# Shaping a minibinder against a uracil-DNA glycosylase-like protein

The target was a uracil-DNA glycosylase-like domain-containing protein, or possibly one domain of it. The site consisted mostly of loops, with some strand and helix, and mixed aromatic, aliphatic and charged side chains.

Target sequence: MKGLTNTYNTIIHPLKPLFDKDSKILILGSFPSIKTREYGFFYGHPQNRFWPLMENLFNVKLSEDIEERRAFLLKHKTAMFDSIYQCDIVGSSDASIKNVFPSHLEEIFEKADIKQVFCNGTTSFKYYRKYQEKKFDMKAIKLPSTSPANARYRMDDLIEEWKVILTYLT

Starting minibinder, 83 residues: MTYLEDIERGVRRDGLPLSAAEQALLAQMQAAKAAGAKESDLYDLNRELRMRWAQRLQARNDRRRNRRNGGRGRDRDRDRDWR

A model of the two together, with the target as the first chain:
């Protein structure tokens, strides 16, 4: 669809931050893809490797059911959002992102004792450092993107890099 | 940056004033903050304001883009330039 994929759209993040009082880590992406925005929950693109990666790291099986995925994240003390709340974007292209308004993560840090922030990819890390790092006095650990665009990282590579999140959950 | 600072910066940066409905939401946020509300208490009001404002911003940008493209037909600056 030429108009949707070739023009800038001003988009507000369609999801609420996911967390509860027991959350210990925060995983931040950059901004949801078109497929994620259509799915209605984080990492909804069928080729995004986030959910298969979680299955591998936690040795579990997960369906595509949103409430099952939500319950999984909360059970494992994992808060989730993105570092961008509003931007102009062409399609799902992280490289096209401009006119950013950063996410306000205050409620998460106020209501949960977050021990560590992890950024899923370079774009998320860039905006976290620019807008949130000083405010919350917490450096993030950048992790290789689970996006299918990050073809250099296969599942085994992602597992090796992402397993560090487990050390903050015990 | 606070929600209020973001709203002000957005209006200034993008040149789109708040609508009457958005001004009412802003006033509610300001009153809550003066009464001691934390940033997290402002989330829902801010989201409603930003959703409305972004929608209007998109519509304006679409109108501006359509005017610059002139309907994509024969361009006025080429030959039907009235010189």
């Amino acid at each position: 669809m030429k108009g949707l994929t070739n023009t800038y759209n001003t988009i507000i993040h369609p999801l609420k931050p996911l967390f509860d009082k027991d959350s210990k880590i925060l995983i931040l992406g950059s901004f949801p893809s078109i497929k994620t925005r259509e799915y209605g929950f984080f990492y909804g693109h069928p080729q995004n490797r986030f959910w298969p990666l979680m299955e591998n790291l936690f040795n579990v099986k997960l369906s595509e059911d949103i409430e099952e995925r939500r319950a999984f994240l909360l059970k494992h003390k994992t808060a989730m959002f993105d570092s961008i709340y509003q931007c102009d974007i062409v399609g799902s292209s992280d490289a096209s992102i401009k006119n950013v308004f950063p996410s306000h993560l205050e409620e998460i840090f106020e209501k949960a004792d977050i021990k560590q922030v992890f950024c899923n990819g370079t774009t998320s890390f860039k905006y976290y450092r620019k807008y949130q790092e000083k405010k919350f006095d917490m450096k993030a650990i950048k992790l290789p993107s689970t996006s299918p665009a990050n073809a250099r990282y296969r599942m085994d590579d992602l597992i090796e890099e992402w397993k560090v999140i487990l050390t903050y959950l015990t | 940056m606070t929600y209020l600072e973001d709203i002000e910066r957005g209006v200034r940066r993008d040149g789109l004033p708040l609508s009457a409905a958005e001004q009412a939401l802003l006033a509610q946020m300001q009153a809550a903050k003066a009464a001691g509300a934390k940033e997290s208490d402002l989330y829902d009001l801010n989201r409603e304001l930003r959703m409305r404002w972004a929608q209007r911003l998109q519509a304006r940008n679409d109108r501006r883009r359509n005017r610059r493209n002139g309907g994509r037909g024969r361009d006025r600056d080429r030959d039907r330039d009235w010189r």

All structures and binding effects here were predicted rather than measured, and could be mistaken. Each round made replacements in the binder and was compared with the running best, initially the starting design.

## Round 1: p.Arg50Tyr

Arg50, in binder helix 3, lay against target Tyr85 and Phe101 and hydrogen-bonded to Gln86. Given p.Arg50Tyr, predicted binding dropped sharply. No reliable pose emerged, but a rigid ring probably could not reproduce arginine's flexible reach and polar tip.

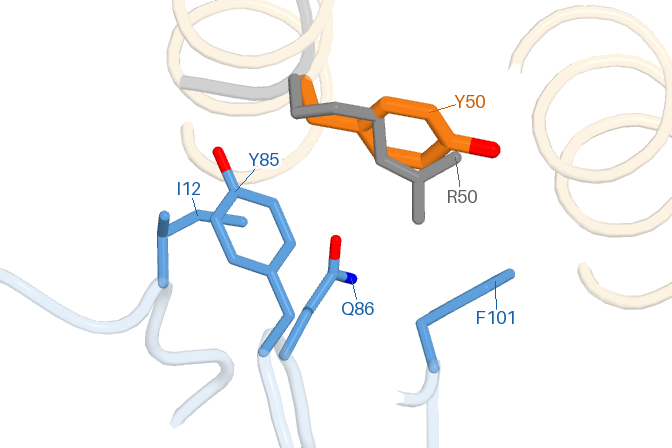
p.Arg50Tyr overlaid on the earlier pose, with the old side chain gray, the new one orange, and target Ile12, Tyr85, Gln86 and Phe101 blue. Here and below, any dashes link polar atoms that lie close in one sampled model; the text goes by what most predictions agree on, which may be fewer bonds.

## Round 2: p.Arg50Tyr/p.Leu57Tyr

The same replacement was paired with one at binder Leu57, which grazed target Thr10 and Gln86. Here the pair greatly lowered predicted binding. The binder could not be placed with confidence, and since Tyr50 alone had done likewise, Tyr57's effect remained unknown.

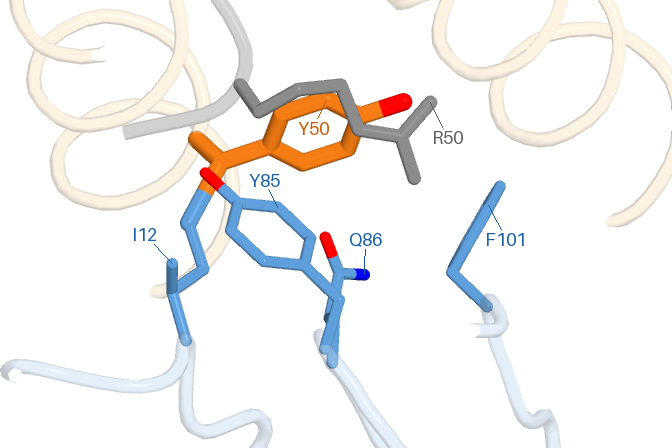
p.Arg50Tyr beside target Ile12, Tyr85, Gln86 and Phe101.

## Round 3: p.Arg50Tyr/p.Ala54Ser

This time Arg50 changed along with binder Ala54, which rested on target Ile12 one helical turn away. With both replacements installed, the binder was expected to prove far inferior. Its placement was uncertain, and a small polar serine evidently did not make up for Tyr50.

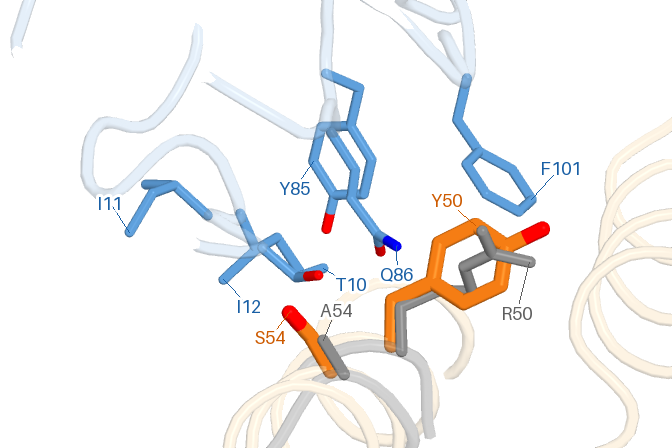
p.Arg50Tyr/p.Ala54Ser near target Thr10, Ile12, Tyr85, Gln86 and Phe101.

## Round 4: p.Tyr3Val/p.Gln58Phe

Tyr3, in binder helix 1, leaned on target His104, while Gln58 in helix 3 touched target Asn9 and hydrogen-bonded to the Thr10 backbone. Given these replacements, computed binding fell steeply. There was no dependable pose. Valine lacks tyrosine's ring and phenylalanine lacks glutamine's amide, so either could have been responsible.

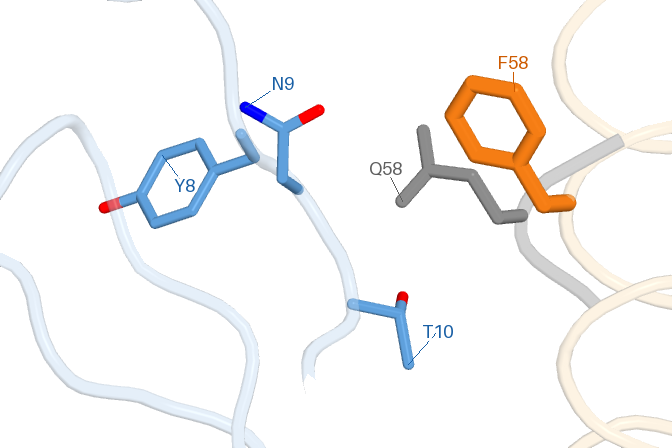
p.Gln58Phe overlaid on the earlier pose, near target Tyr8, Asn9 and Thr10.

## Round 5: p.Asn46Leu

Asn46, in binder helix 3, only brushed target Tyr85. Here leucine lowered predicted binding. The complex was too uncertain to explain why, though a polar amide may have suited the tyrosine's hydroxyl better.

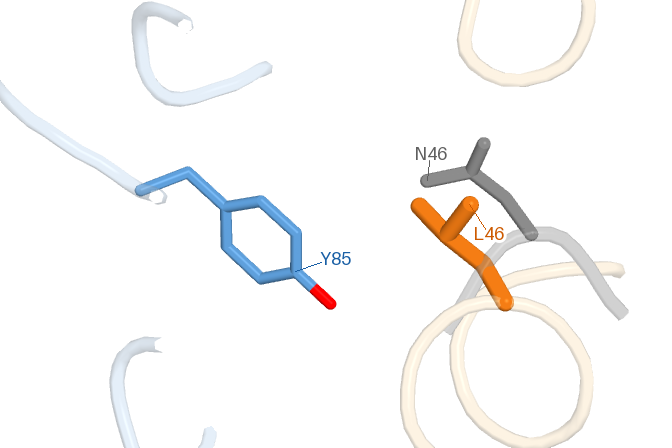
p.Asn46Leu beside target Tyr85.

## Round 6: p.Glu39Lys

Glu39, in binder helix 3, sat against target Glu106, bringing like charges together. With lysine installed, the binder was predicted to be inferior. Reversing the charge might have relieved repulsion, but no trustworthy pose emerged, and the contacts left the result unexplained.

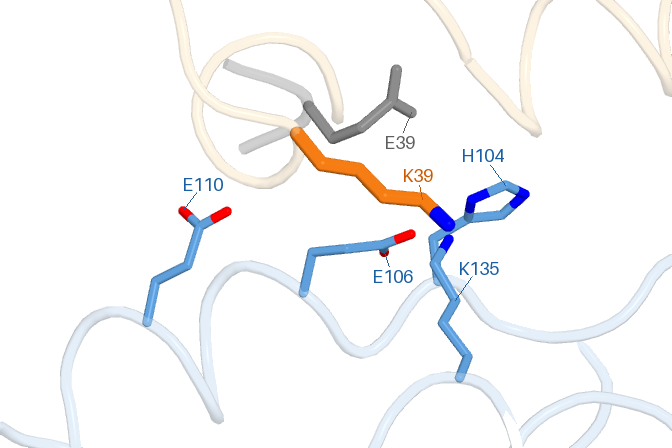
p.Glu39Lys overlaid on the earlier pose, near target His104, Glu106, Glu110 and Lys135.

## Round 7: p.Arg13His/p.Arg50Ile

Arg13, in binder helix 1, touched target Asn99 and Phe101 and hydrogen-bonded to the Asn99 backbone. Binder Arg50 engaged target Tyr85, Gln86 and Phe101. Given both replacements, modelled binding dropped heavily. The pose was unresolved. Both new side chains were shorter, and isoleucine could not bond to Gln86, but their effects were not separated.

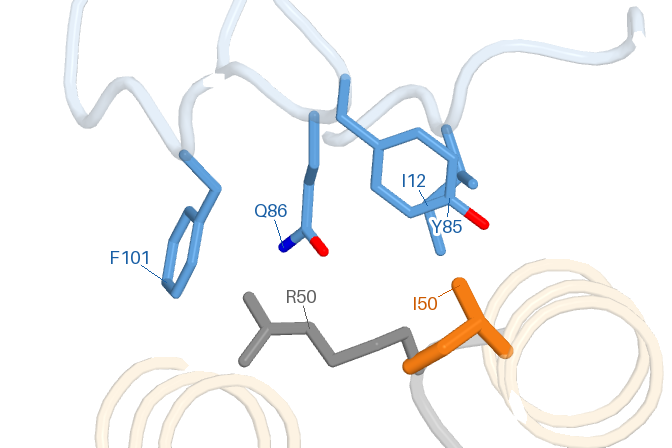
p.Arg50Ile among target Ile12, Tyr85, Gln86 and Phe101.

## Round 8: p.Tyr3Leu/p.Asp6Tyr

Binder Tyr3 touched target His104, while binder Asp6 hydrogen-bonded to that histidine and met target Phe101. Here the pair lowered predicted binding by a wide margin. No convincing pose was found. Moving the aromatic bulk along helix 1 may have spoiled the fit around His104.

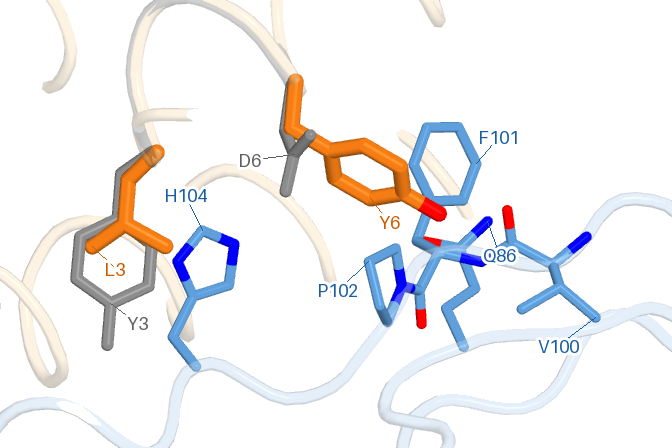
p.Tyr3Leu/p.Asp6Tyr overlaid on the earlier pose, near target Phe101, Pro102 and His104.

## Round 9: p.Arg13Ser/p.Tyr43Glu

Binder Arg13 contacted target Asn99 and Phe101, and Tyr43 in helix 3 lay across target Lys16 and Pro17. With serine and glutamate installed, the binder was expected to be much poorer. It had no reliable placement, perhaps because both replacements removed packing surface. The starting design remained the running best.

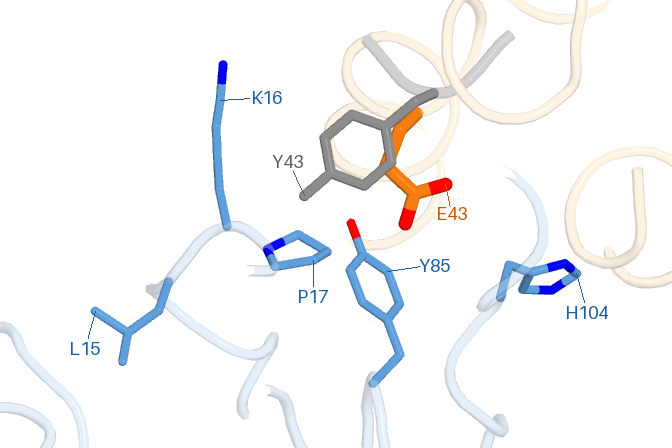
p.Tyr43Glu overlaid on the earlier pose, near target Leu15, Lys16, Pro17 and Tyr85.

## Round 10: p.Asp6Gln

Binder Asp6, which touched target Phe101 and hydrogen-bonded to His104, was now replaced alone. Given glutamine, predicted binding rose greatly, and this variant became the running best.

Gln6 kept those contacts, pressed against His104 and added a hydrogen bond to the target Pro102 backbone. Its extra length and hydrogen-donating amide probably allowed this. Elsewhere, binder Met1 gained a backbone hydrogen bond with target Glu106, and binder Trp53 met Phe101. Some helix 3 contacts were lost, including the salt bridge from binder Asp44 to target Lys16.

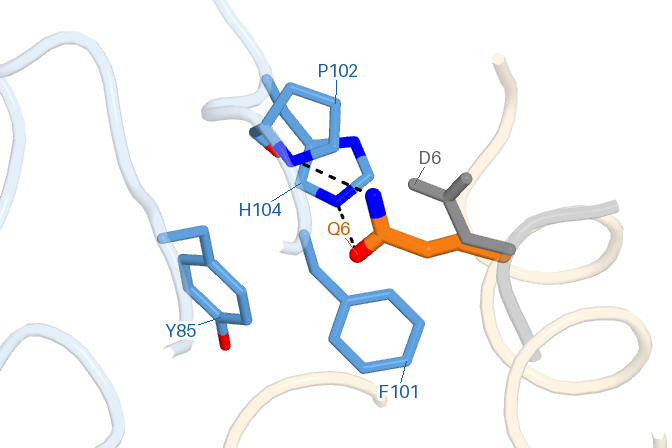
p.Asp6Gln with target Tyr85, Phe101, Pro102 and His104.

## Round 11: p.Gln6Glu/p.Gly10Met

Binder Gln6 engaged target Phe101, Pro102 and His104, while Gly10, a turn along helix 1, scarcely reached Phe101. Here the pair raised predicted binding and was carried forward.

Met10 settled against Phe101. Glu6 kept the Phe101 contact and His104 hydrogen bond but lost the bond to Pro102. The pose shifted, with binder Tyr43 gaining a hydrogen bond to the target Leu15 backbone and binder Arg13 losing its bonds to the target backbone. Covering an aromatic ring with methionine plausibly helped, although neither replacement was tested alone.

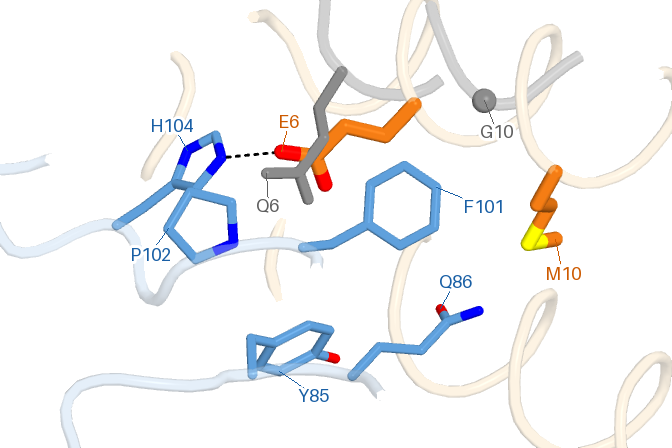
p.Gln6Glu/p.Gly10Met with target Tyr85, Gln86, Phe101, Pro102 and His104.

## Round 12: p.Arg9Met/p.Arg47Glu

Arg9, in binder helix 1, rested on target Phe101. Arg47, in helix 3, touched target Pro14 and hydrogen-bonded to the His13 and Pro14 backbone. With both replaced, the binder was predicted to prove inferior.

Met9 still met Phe101 and binder Met51 reached Pro14, but Glu47 hardly touched the target. A carboxylate cannot donate hydrogen bonds to backbone carbonyls, making Glu47 the likelier, though unproven, cause.

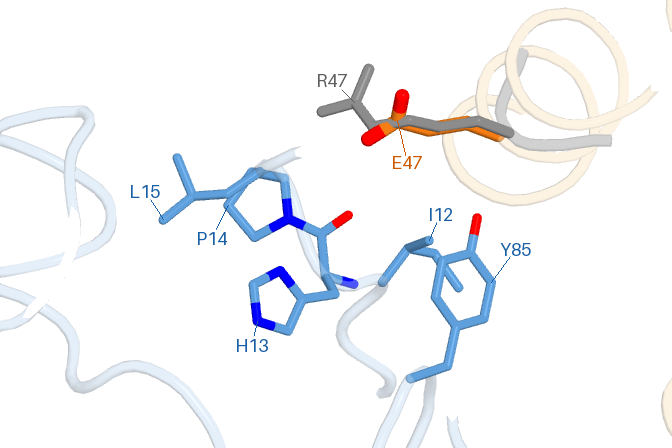
p.Arg47Glu near target His13, Pro14 and Tyr85.

## Round 13: p.Arg9Phe

Binder Arg9, lying against target Phe101, was next replaced alone. Given phenylalanine, computed binding stayed about level, and the running best was retained. Phe9 kept the contact in a shifted pose, suggesting that packing mattered more here than charge.

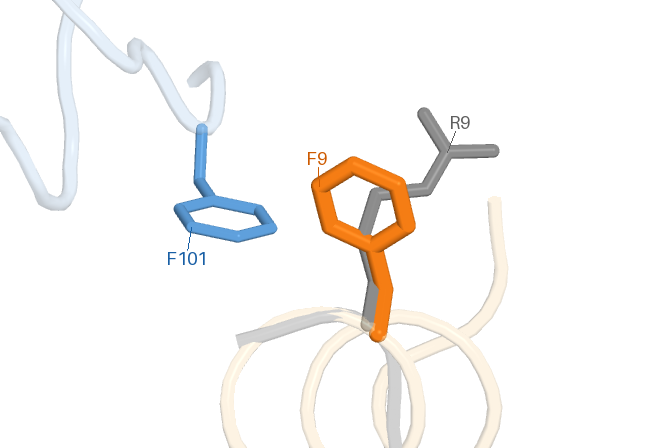
p.Arg9Phe beside target Phe101.

## Round 14: p.Asp62Phe

Asp62, in binder helix 3, had no consistent target partner. Here phenylalanine kept predicted binding roughly steady and was not adopted. It reached target Met1, but a contact with a potentially mobile chain end may have been worth little.

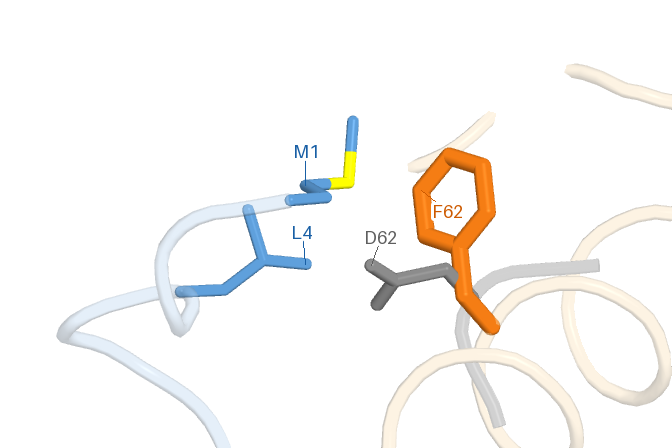
p.Asp62Phe near target Met1 and Leu4.

## Round 15: p.Leu57Ala

Binder Leu57 made only glancing contact with target Thr10. With alanine installed, the binder was expected to be about equivalent, and leucine stayed. Ala57 made no lasting contact, suggesting that the larger side chain had contributed little.

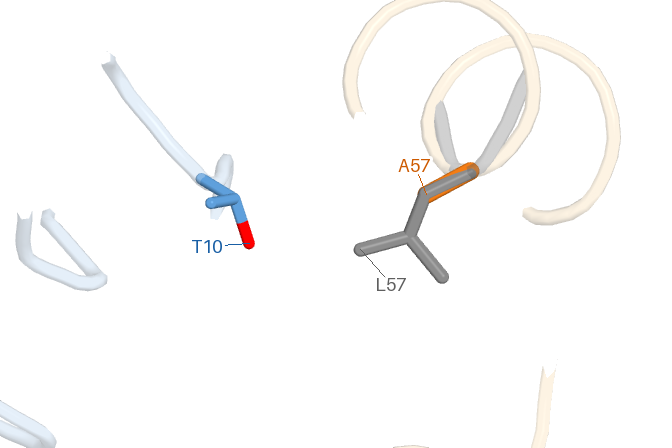
p.Leu57Ala beside target Thr10.

## Round 16: p.Arg50Tyr

In the running best, binder Arg50 now lay against target Ile12 and Tyr85, still hydrogen-bonded to Gln86. Given tyrosine, predicted binding again dropped sharply. No credible pose remained, so the preference for arginine apparently survived the changes in helix 1.

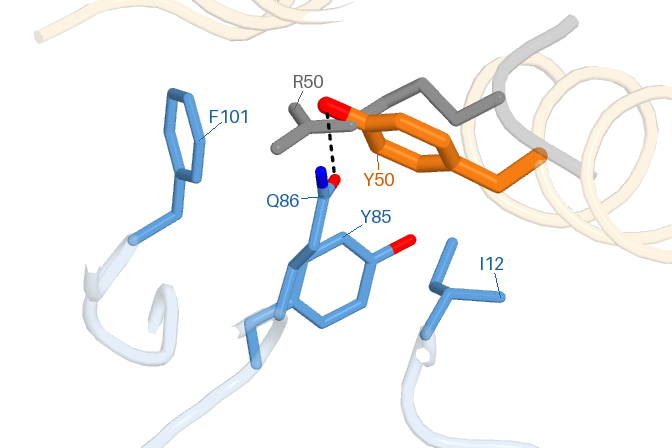
p.Arg50Tyr with target Ile12, Tyr85, Gln86 and Phe101.

## Round 17: p.Asp44Phe

Asp44, in binder helix 3, was by now paired with target Lys16 in a salt bridge again. Here phenylalanine lowered modelled binding. The ring leaned on Lys16 in a shifted pose, but that packing apparently could not replace the attraction between opposite charges.

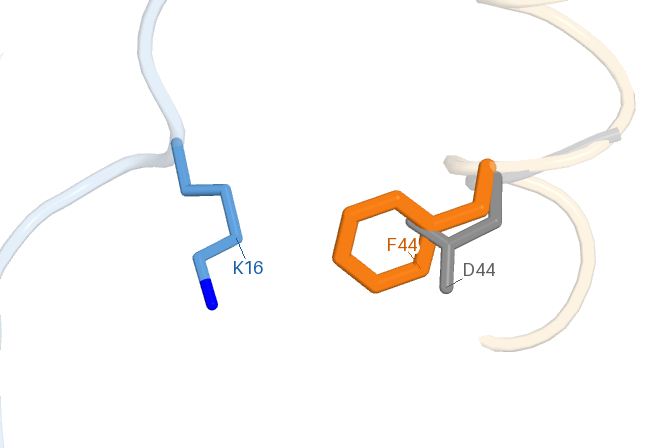
p.Asp44Phe beside target Lys16.

## Round 18: p.Arg47His

Binder Arg47 touched target Pro14 and hydrogen-bonded to the His13 and Pro14 backbone. With histidine installed, the binder was predicted to prove superior, and it became the running best.

His47 gave up those contacts to lie against target Tyr85 and hydrogen-bond to it. As the pose shifted, binder Glu6 pressed onto target His104 and binder Ser40 hydrogen-bonded to target Glu110. Unlike Glu47, the compact polar ring found another partner, which probably more than repaid the lost backbone bonds.

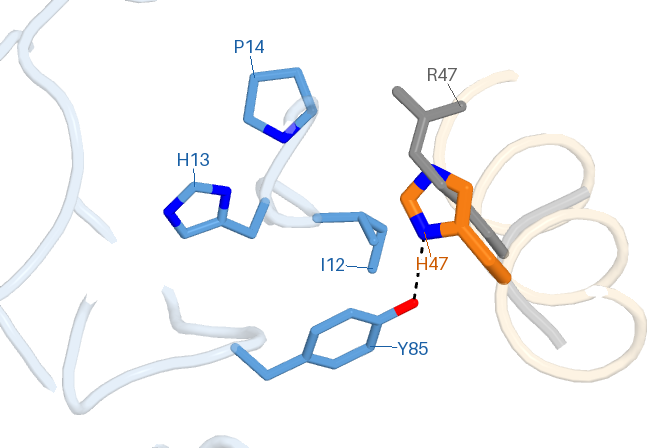
p.Arg47His among target Ile12, His13, Pro14 and Tyr85.

## What this target wants from a binder

The best design overall carried p.Asp6Glu/p.Gly10Met/p.Arg47His, and its predicted binding was far better than that of the start.

Final sequence: MTYLEEIERMVRRDGLPLSAAEQALLAQMQAAKAAGAKESDLYDLNHELRMRWAQRLQARNDRRRNRRNGGRGRDRDRDRDWR

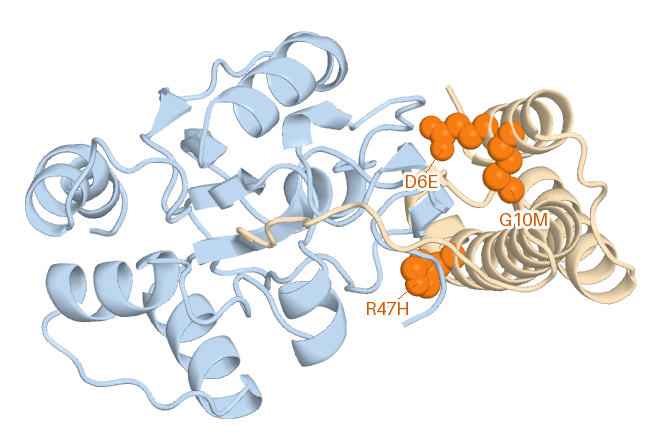
The final complex, with the target pale blue, the binder pale orange and the side chains that differ from the start as orange spheres.

On binder helix 1, the predictions favored close coverage of target Phe101 and His104. Position 6 did best with a polar side chain longer than aspartate, either glutamine or glutamate together with Met10. Position 9 accepted arginine or phenylalanine.

On helix 3, they favored specific polar partners: Arg50 for target Gln86, His47 and Asn46 for target Tyr85, and Asp44 for target Lys16. Binder Met51 and Ala54 supplied nonpolar contact with target Ile12, while trimming position 57 or enlarging position 62 made little difference.

The predictions argued most consistently against tyrosine at binder position 50, and also against Phe44, Leu46 and Lys39. They supported keeping binder Tyr3, Arg13, Tyr43 and Gln58 and avoiding Glu47, though that evidence came only from paired replacements.